# Interface mutations in a minibinder against a Bradyrhizobium DUF4440 protein

The target was a DUF4440 domain-containing protein from Bradyrhizobium. Its binding site comprised a helical face, adjoining strands and several loops, which the 78-residue minibinder engaged mainly through its third helix. All structures and effects described here were computed and may not reflect real binding.

Target sequence: MTLVSPVRAQDLKSEVEKIGAAYTDCIAKHDGACVASLYSKDGIQVNVVGVVETDLKAAYEANFKAGEDGIAVKVNYAQPLGNDMAMAAGDVDVTFNVEPKLRPLFWSAVYVKEGGQWKIRMLTAGIKPPPPKEAMADKK

Starting binder sequence: MKKKLTAEEIEKIFSEKIAKALQDYVDGKPSSGSIDDEDLIDFAVENSDLSESEAEYLVEVTMAVEFSKLVSYLKNNN

All mutations were in the binder. Each design was compared with the reference, the best design up to that point, initially the starting sequence.

## M63V and K75H

In helix 3, binder Met63 lay against target Phe96, Pro100 and Arg103, while binder Lys75 paired with target Glu53 and touched Ala58 and Ala59. The design was predicted to underperform the reference. Val63 touched target Pro100 and Leu102, and His75 hydrogen-bonded to Glu53. Losing the Phe96 and Arg103 contacts may have outweighed new packing on target Val49 and Ile127.

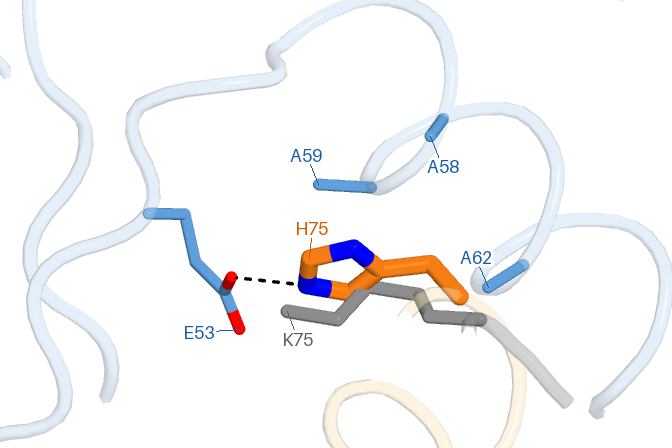
K75H near target Glu53, Ala58, Ala59 and Ala62, with the old side chain gray, the new one orange and target residues blue. Dashes in these pictures mark polar contacts in a single prediction; the description keeps to bonds found in a majority of the models.

## L74I and K75G

Binder Leu74 rested on target Lys65 and Ala66, next to the Lys75 salt bridge. Predicted binding was far worse than that of the reference. Ile74 only grazed target Ala62, Gly75 made no lasting contact, and binder Leu70 left target Ala66. Glycine's poor helix propensity may have compounded the lost packing.

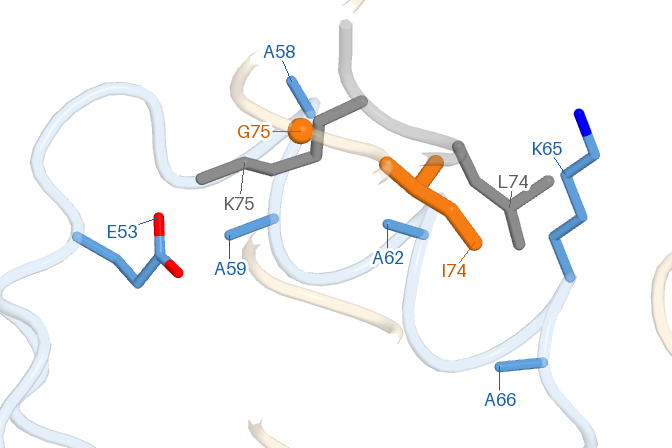
L74I and K75G near target Glu53, Ala62, Lys65 and Ala66.

## E60L and V71L

Binder Glu60 brushed target Arg103 and Ile127, and binder Val71 sat against target Ala62 and Asn63. The mutations were expected to lower affinity sharply. The complex could not be modelled reliably, leaving no contacts to explain the result.

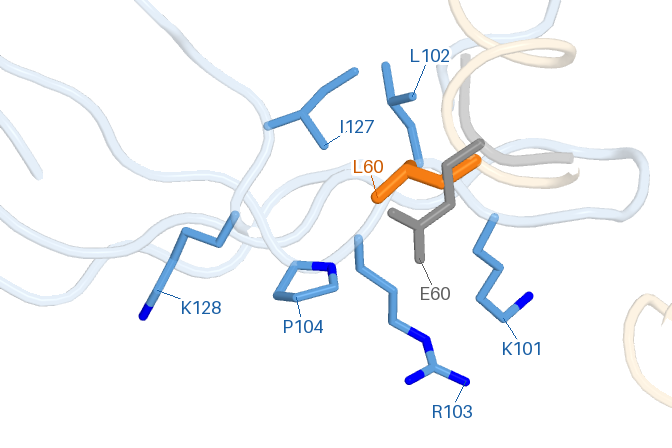
E60L near target Lys101, Arg103 and Ile127.

## V65K and L74W

Binder Val65 grazed target Val49, while binder Leu74 covered target Lys65 and Ala66. With both replaced, the design became a much weaker binder in the prediction. The new lysine also grazed Val49. Trp74 kept leucine's partners and added target Ala62, but binder Lys75 lost target Ala59, suggesting that the bulky indole disturbed its neighbour.

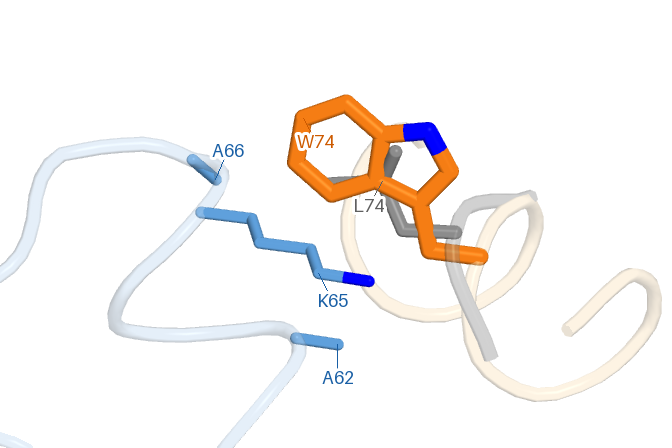
L74W near target Ala62, Lys65 and Ala66.

## Y57S and V65Y

Binder Tyr57 lay on target Pro129 and Pro130, and binder Val65 only skimmed target Val49. The design was predicted to bind about as tightly as the reference. Ser57 retained only Pro130, while Tyr65 settled against Val49 and binder Glu56 gained a salt bridge with target Lys133. Gains and losses may have cancelled.

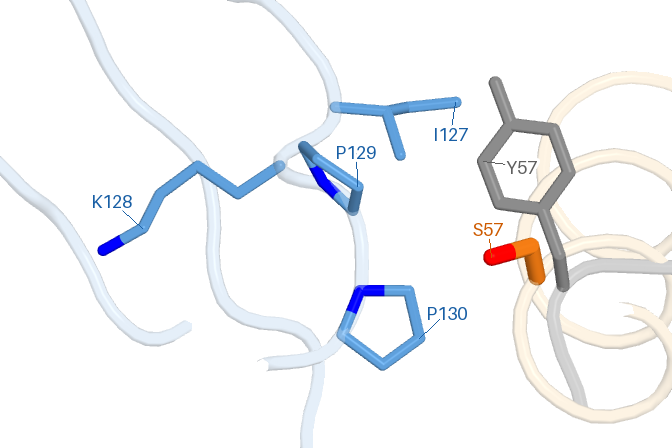
Y57S near target Ile127, Lys128, Pro129 and Pro130.

## L22Y and K75Q

Binder Leu22, in helix 1, touched target Val98, and binder Lys75 paired with target Glu53. In the prediction, this design roughly matched the reference. Tyr22 kept the Val98 contact and Gln75 hydrogen-bonded to Glu53, suggesting that a long, neutral donor could stand in for the charge.

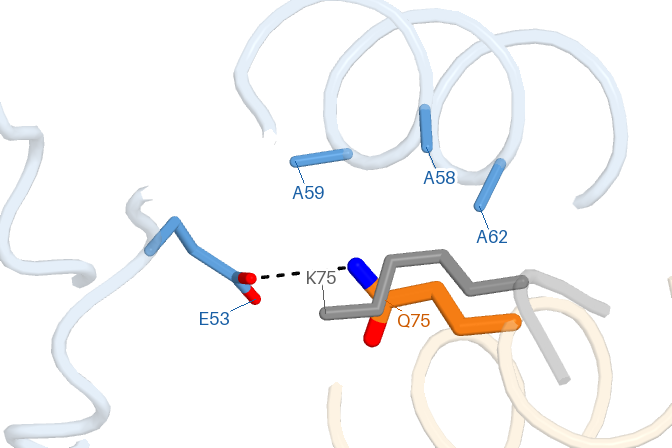
K75Q near target Glu53, Ala58, Ala59 and Ala62.

## V26P and A64V

Binder Val26 lightly touched target Lys65 and Ala66, as binder Ala64 did target Val48, Val49 and Ile127. Computed binding was far poorer than that of the reference. No dependable binding mode emerged. Proline could have disrupted helix 1, or valine crowded the interface, but neither was tested alone.

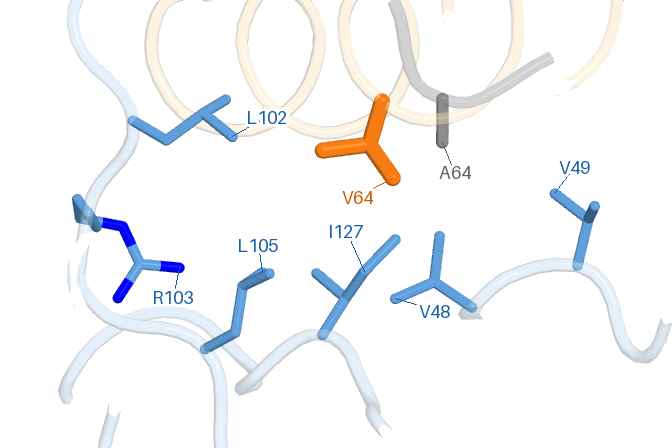
A64V near target Val48, Val49 and Ile127.

## D36L and E60D

Binder Asp36, in a loop, sat near the similarly charged target Glu99, and binder Glu60 barely reached target Arg103 and Ile127. The mutations were expected to leave affinity essentially intact. Leu36 lay against Glu99, and Asp60 formed a salt bridge and a backbone hydrogen bond with Arg103. The contacts did not explain why this apparently better charge match brought no gain.

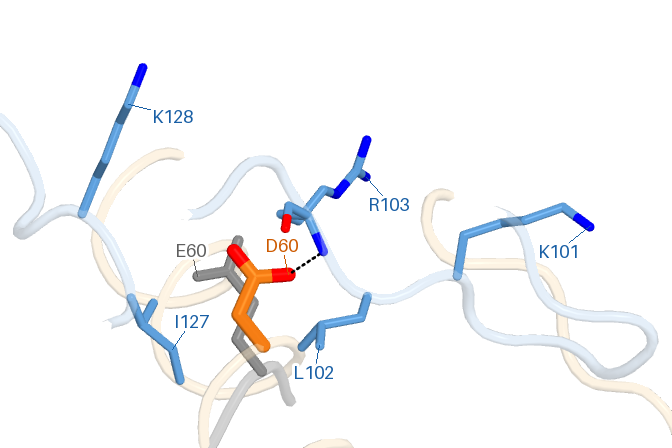
E60D near target Lys101, Leu102 and Arg103.

## Y25L and K75N

Binder Tyr25, in helix 1, spanned target Ala66, Gly67, Asn97 and Val98 and hydrogen-bonded to Asn97; binder Lys75 paired with target Glu53. Once mutated, the design became a weaker predicted binder. Asn75 hydrogen-bonded to Glu53, but Leu25 retained only Ala66 and Val98. The binder shifted, and its Leu22, Leu70 and Leu74 lost contacts, suggesting that the tyrosine had helped to position it.

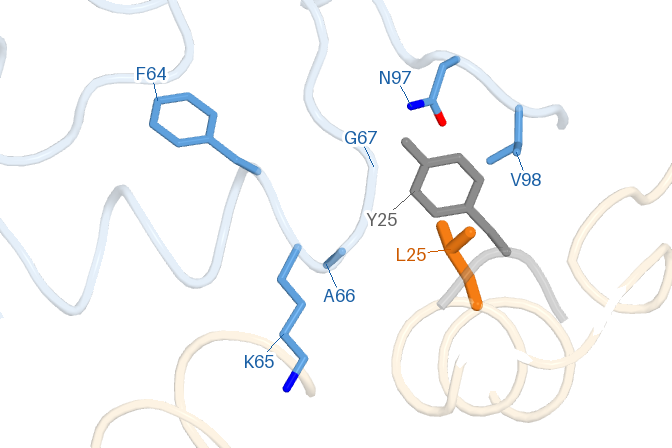
Y25L near target Ala66, Gly67, Asn97 and Val98.

## I35F and V71L

Binder Ile35, in a loop, skimmed target Glu99, while binder Val71 met target Ala62 and Asn63. The design was predicted to bind much more loosely. Its placement on the target was uncertain. This second such result with Leu71 hinted at limited room against the target helix.

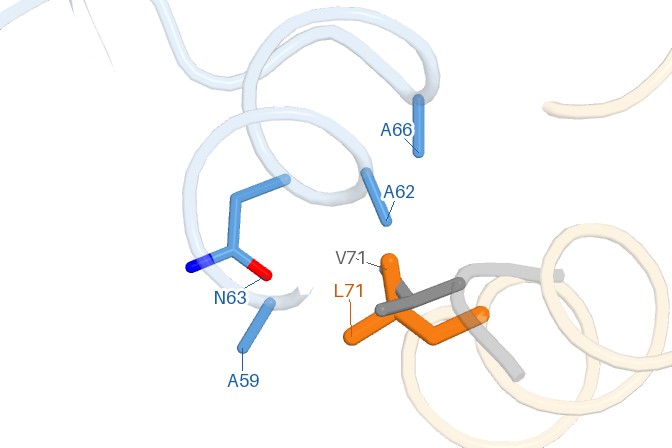
V71L near target Ala59, Ala62, Asn63 and Ala66.

## M63L and V71L

Binder Met63 contacted target Phe96, Pro100 and Arg103, and binder Val71 contacted target Ala62 and Asn63. The design was computed to fall far short of the reference. Again, no reliable complex was obtained. Leu71 was the likely common cause across three different pairings, although it was never isolated.

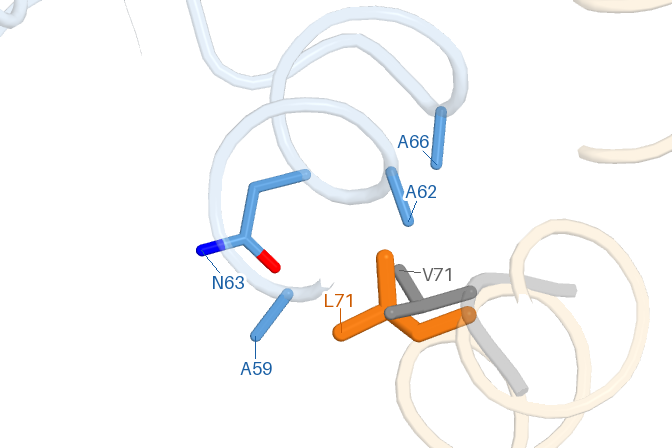
V71L beside target Ala62 and Asn63.

## E52L and M63F

Binder Glu52, in helix 3, had no persistent target contact, whereas binder Met63 lay on target Phe96, Pro100 and Arg103. Predicted binding was better than that of the reference, and both mutations were carried forward. Leu52 stayed clear of the target. Phe63 packed against Phe96 and Arg103, and binder Asp37 moved from target Pro100 to Lys101. A rigid ring plausibly suited the neighbouring aromatic and guanidinium groups, though a contribution from Leu52 could not be excluded.

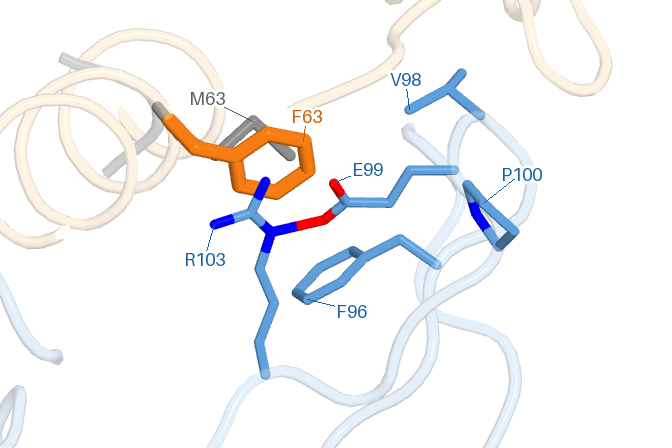
M63F near target Phe96, Pro100 and Arg103.

## E60I and F67K

In the new reference, binder Glu60 formed a salt bridge with target Arg103, and binder Phe67 covered target Asn63, Ala66 and Phe96. The mutations were expected to lower affinity. Ile60 touched target Leu102, Pro104 and Ile127. Lys67 kept Phe96 and bonded to target Asn63 and Glu68, but lost Ala66. These new contacts apparently did not make up for the ring, the original salt bridge and a lost hydrogen bond from binder Ser68 to target Asn47.

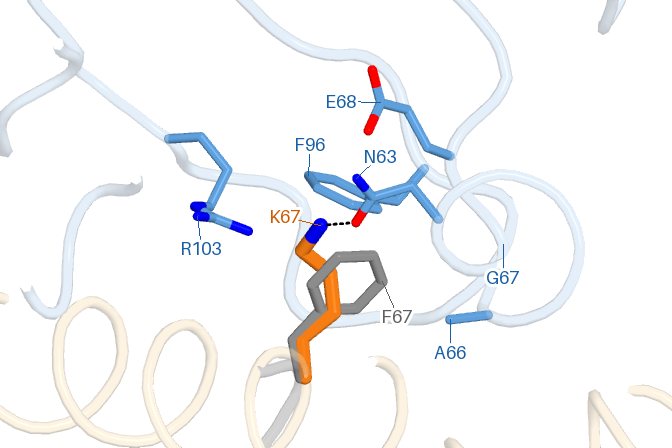
F67K near target Asn63, Ala66, Glu68 and Phe96.

## F63M and L74Y

Binder Phe63 rested on target Phe96 and Arg103, and binder Leu74 on target Lys65 and Ala66. With these mutations, the design became a far weaker binder in the model. Both new residues kept those partners, and Tyr74 added target Ala62, but binder Ser68 lost its bond to target Asn47. As with tryptophan, a ring at position 74 may have fitted poorly, although the return to methionine probably also contributed.

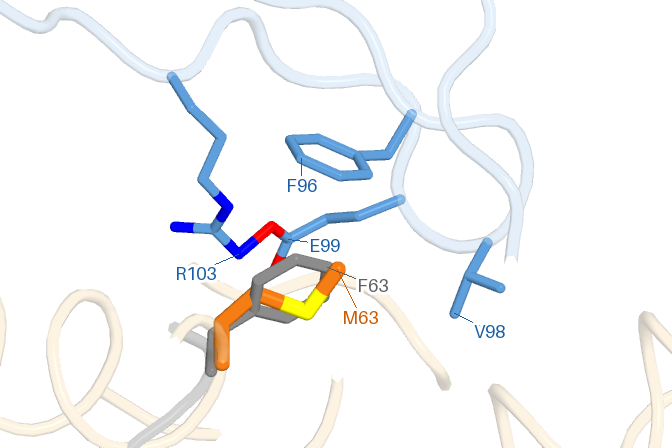
F63M near target Phe96 and Arg103.

## S31A and I35L

Both sites lay in a binder loop, where Ser31 had no lasting target contact and Ile35 grazed target Glu99. The design was predicted to bind much as the reference did. Ala31 remained out of contact, while Leu35 touched target Glu99 and Pro100, and binder Val59 and Phe63 also reached Pro100. Extra packing on this loop seemed to add little.

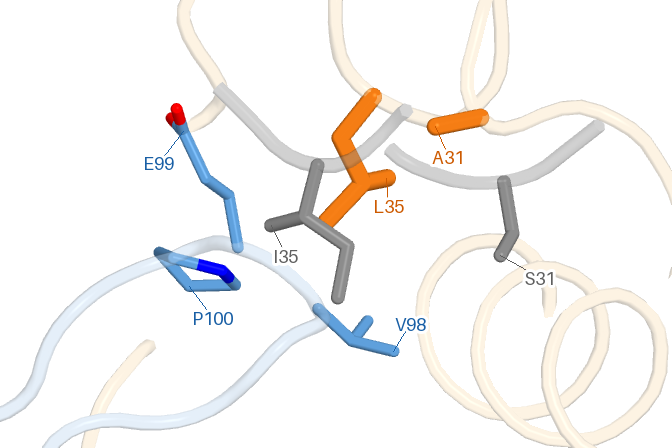
I35L and S31A, shown with target Val98, Glu99 and Pro100.

## E60Y and K75N

Binder Glu60 and Lys75 formed salt bridges with target Arg103 and Glu53, respectively. The design underperformed the reference in the prediction. Tyr60 lay against Arg103 without pairing its charge, and Asn75 only brushed target Ala58 and Ala62. Removing both bridges probably contributed, as may the loss of binder Ser68's bond to target Asn47 and binder Asp37's contact with target Lys101.

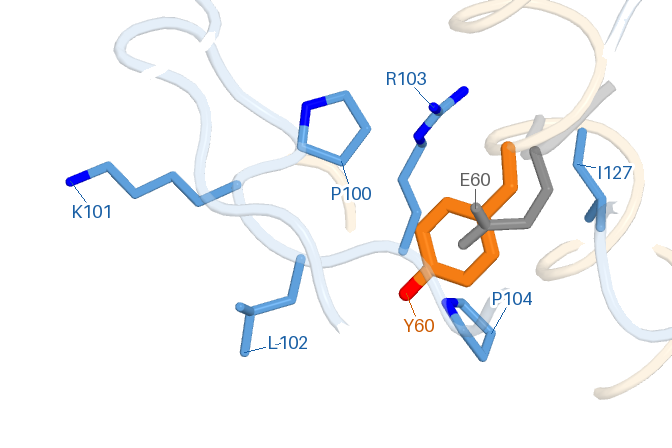
E60Y near target Lys101, Arg103 and Ile127.

## S68N and V71T

Binder Ser68, in helix 3, hydrogen-bonded to target Asn47, and binder Val71 touched target Ala62 and Asn63. Modelled binding was better than that of the reference, and both mutations were retained. Asn68 kept the hydrogen bond and also reached target Val49, while Thr71 rested on Ala62 alone. The longer amide may have filled the interface better, and threonine preserved valine's compact shape, but their effects were not separated.

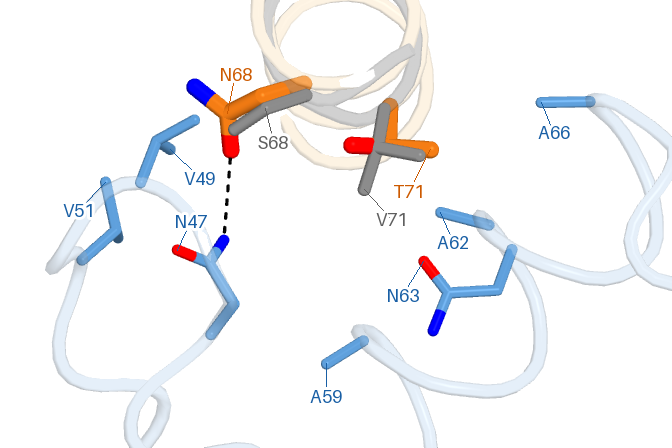
V71T and S68N near target Asn47, Val49, Ala62 and Asn63.

## Final design

The best design carried E52L, M63F, S68N and V71T. It was predicted to bind far better than the starting sequence, with a confidently modelled interface.

Final binder sequence: MKKKLTAEEIEKIFSEKIAKALQDYVDGKPSSGSIDDEDLIDFAVENSDLSLSEAEYLVEVTFAVEFNKLTSYLKNNN

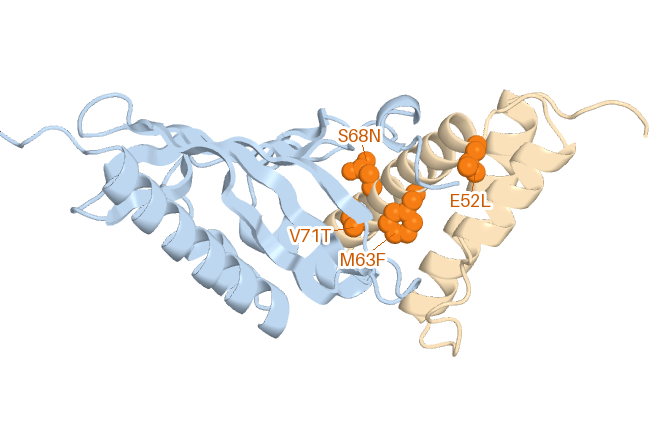
The final complex, with the target pale blue, the binder pale orange and side chains that differ from the start as orange spheres.

## What the target favored

The predictions favored an aromatic core, with binder Phe63 and Phe67 against target Phe96 and binder Tyr25 reaching target Asn97 and Val98. Along the target helix, they favored a compact residue at binder position 71, such as threonine or valine, and leucine at 74, with binder Leu70 resting on target Ala66.

The favored polar groups were an acid at binder position 60 for target Arg103, asparagine at 68 for target Asn47 and Val49, and lysine or glutamine at 75 for target Glu53. Binder positions 22, 31, 35, 36 and 57 appeared more tolerant.

Because mutations came in pairs, individual effects remained inferences. The predictions argued most consistently against leucine at binder position 71, replacing Leu74 and removing the acid at 60. Single designs also cautioned against losing the ring at 25 or 67, glycine at 75, and Pro26 combined with Val64.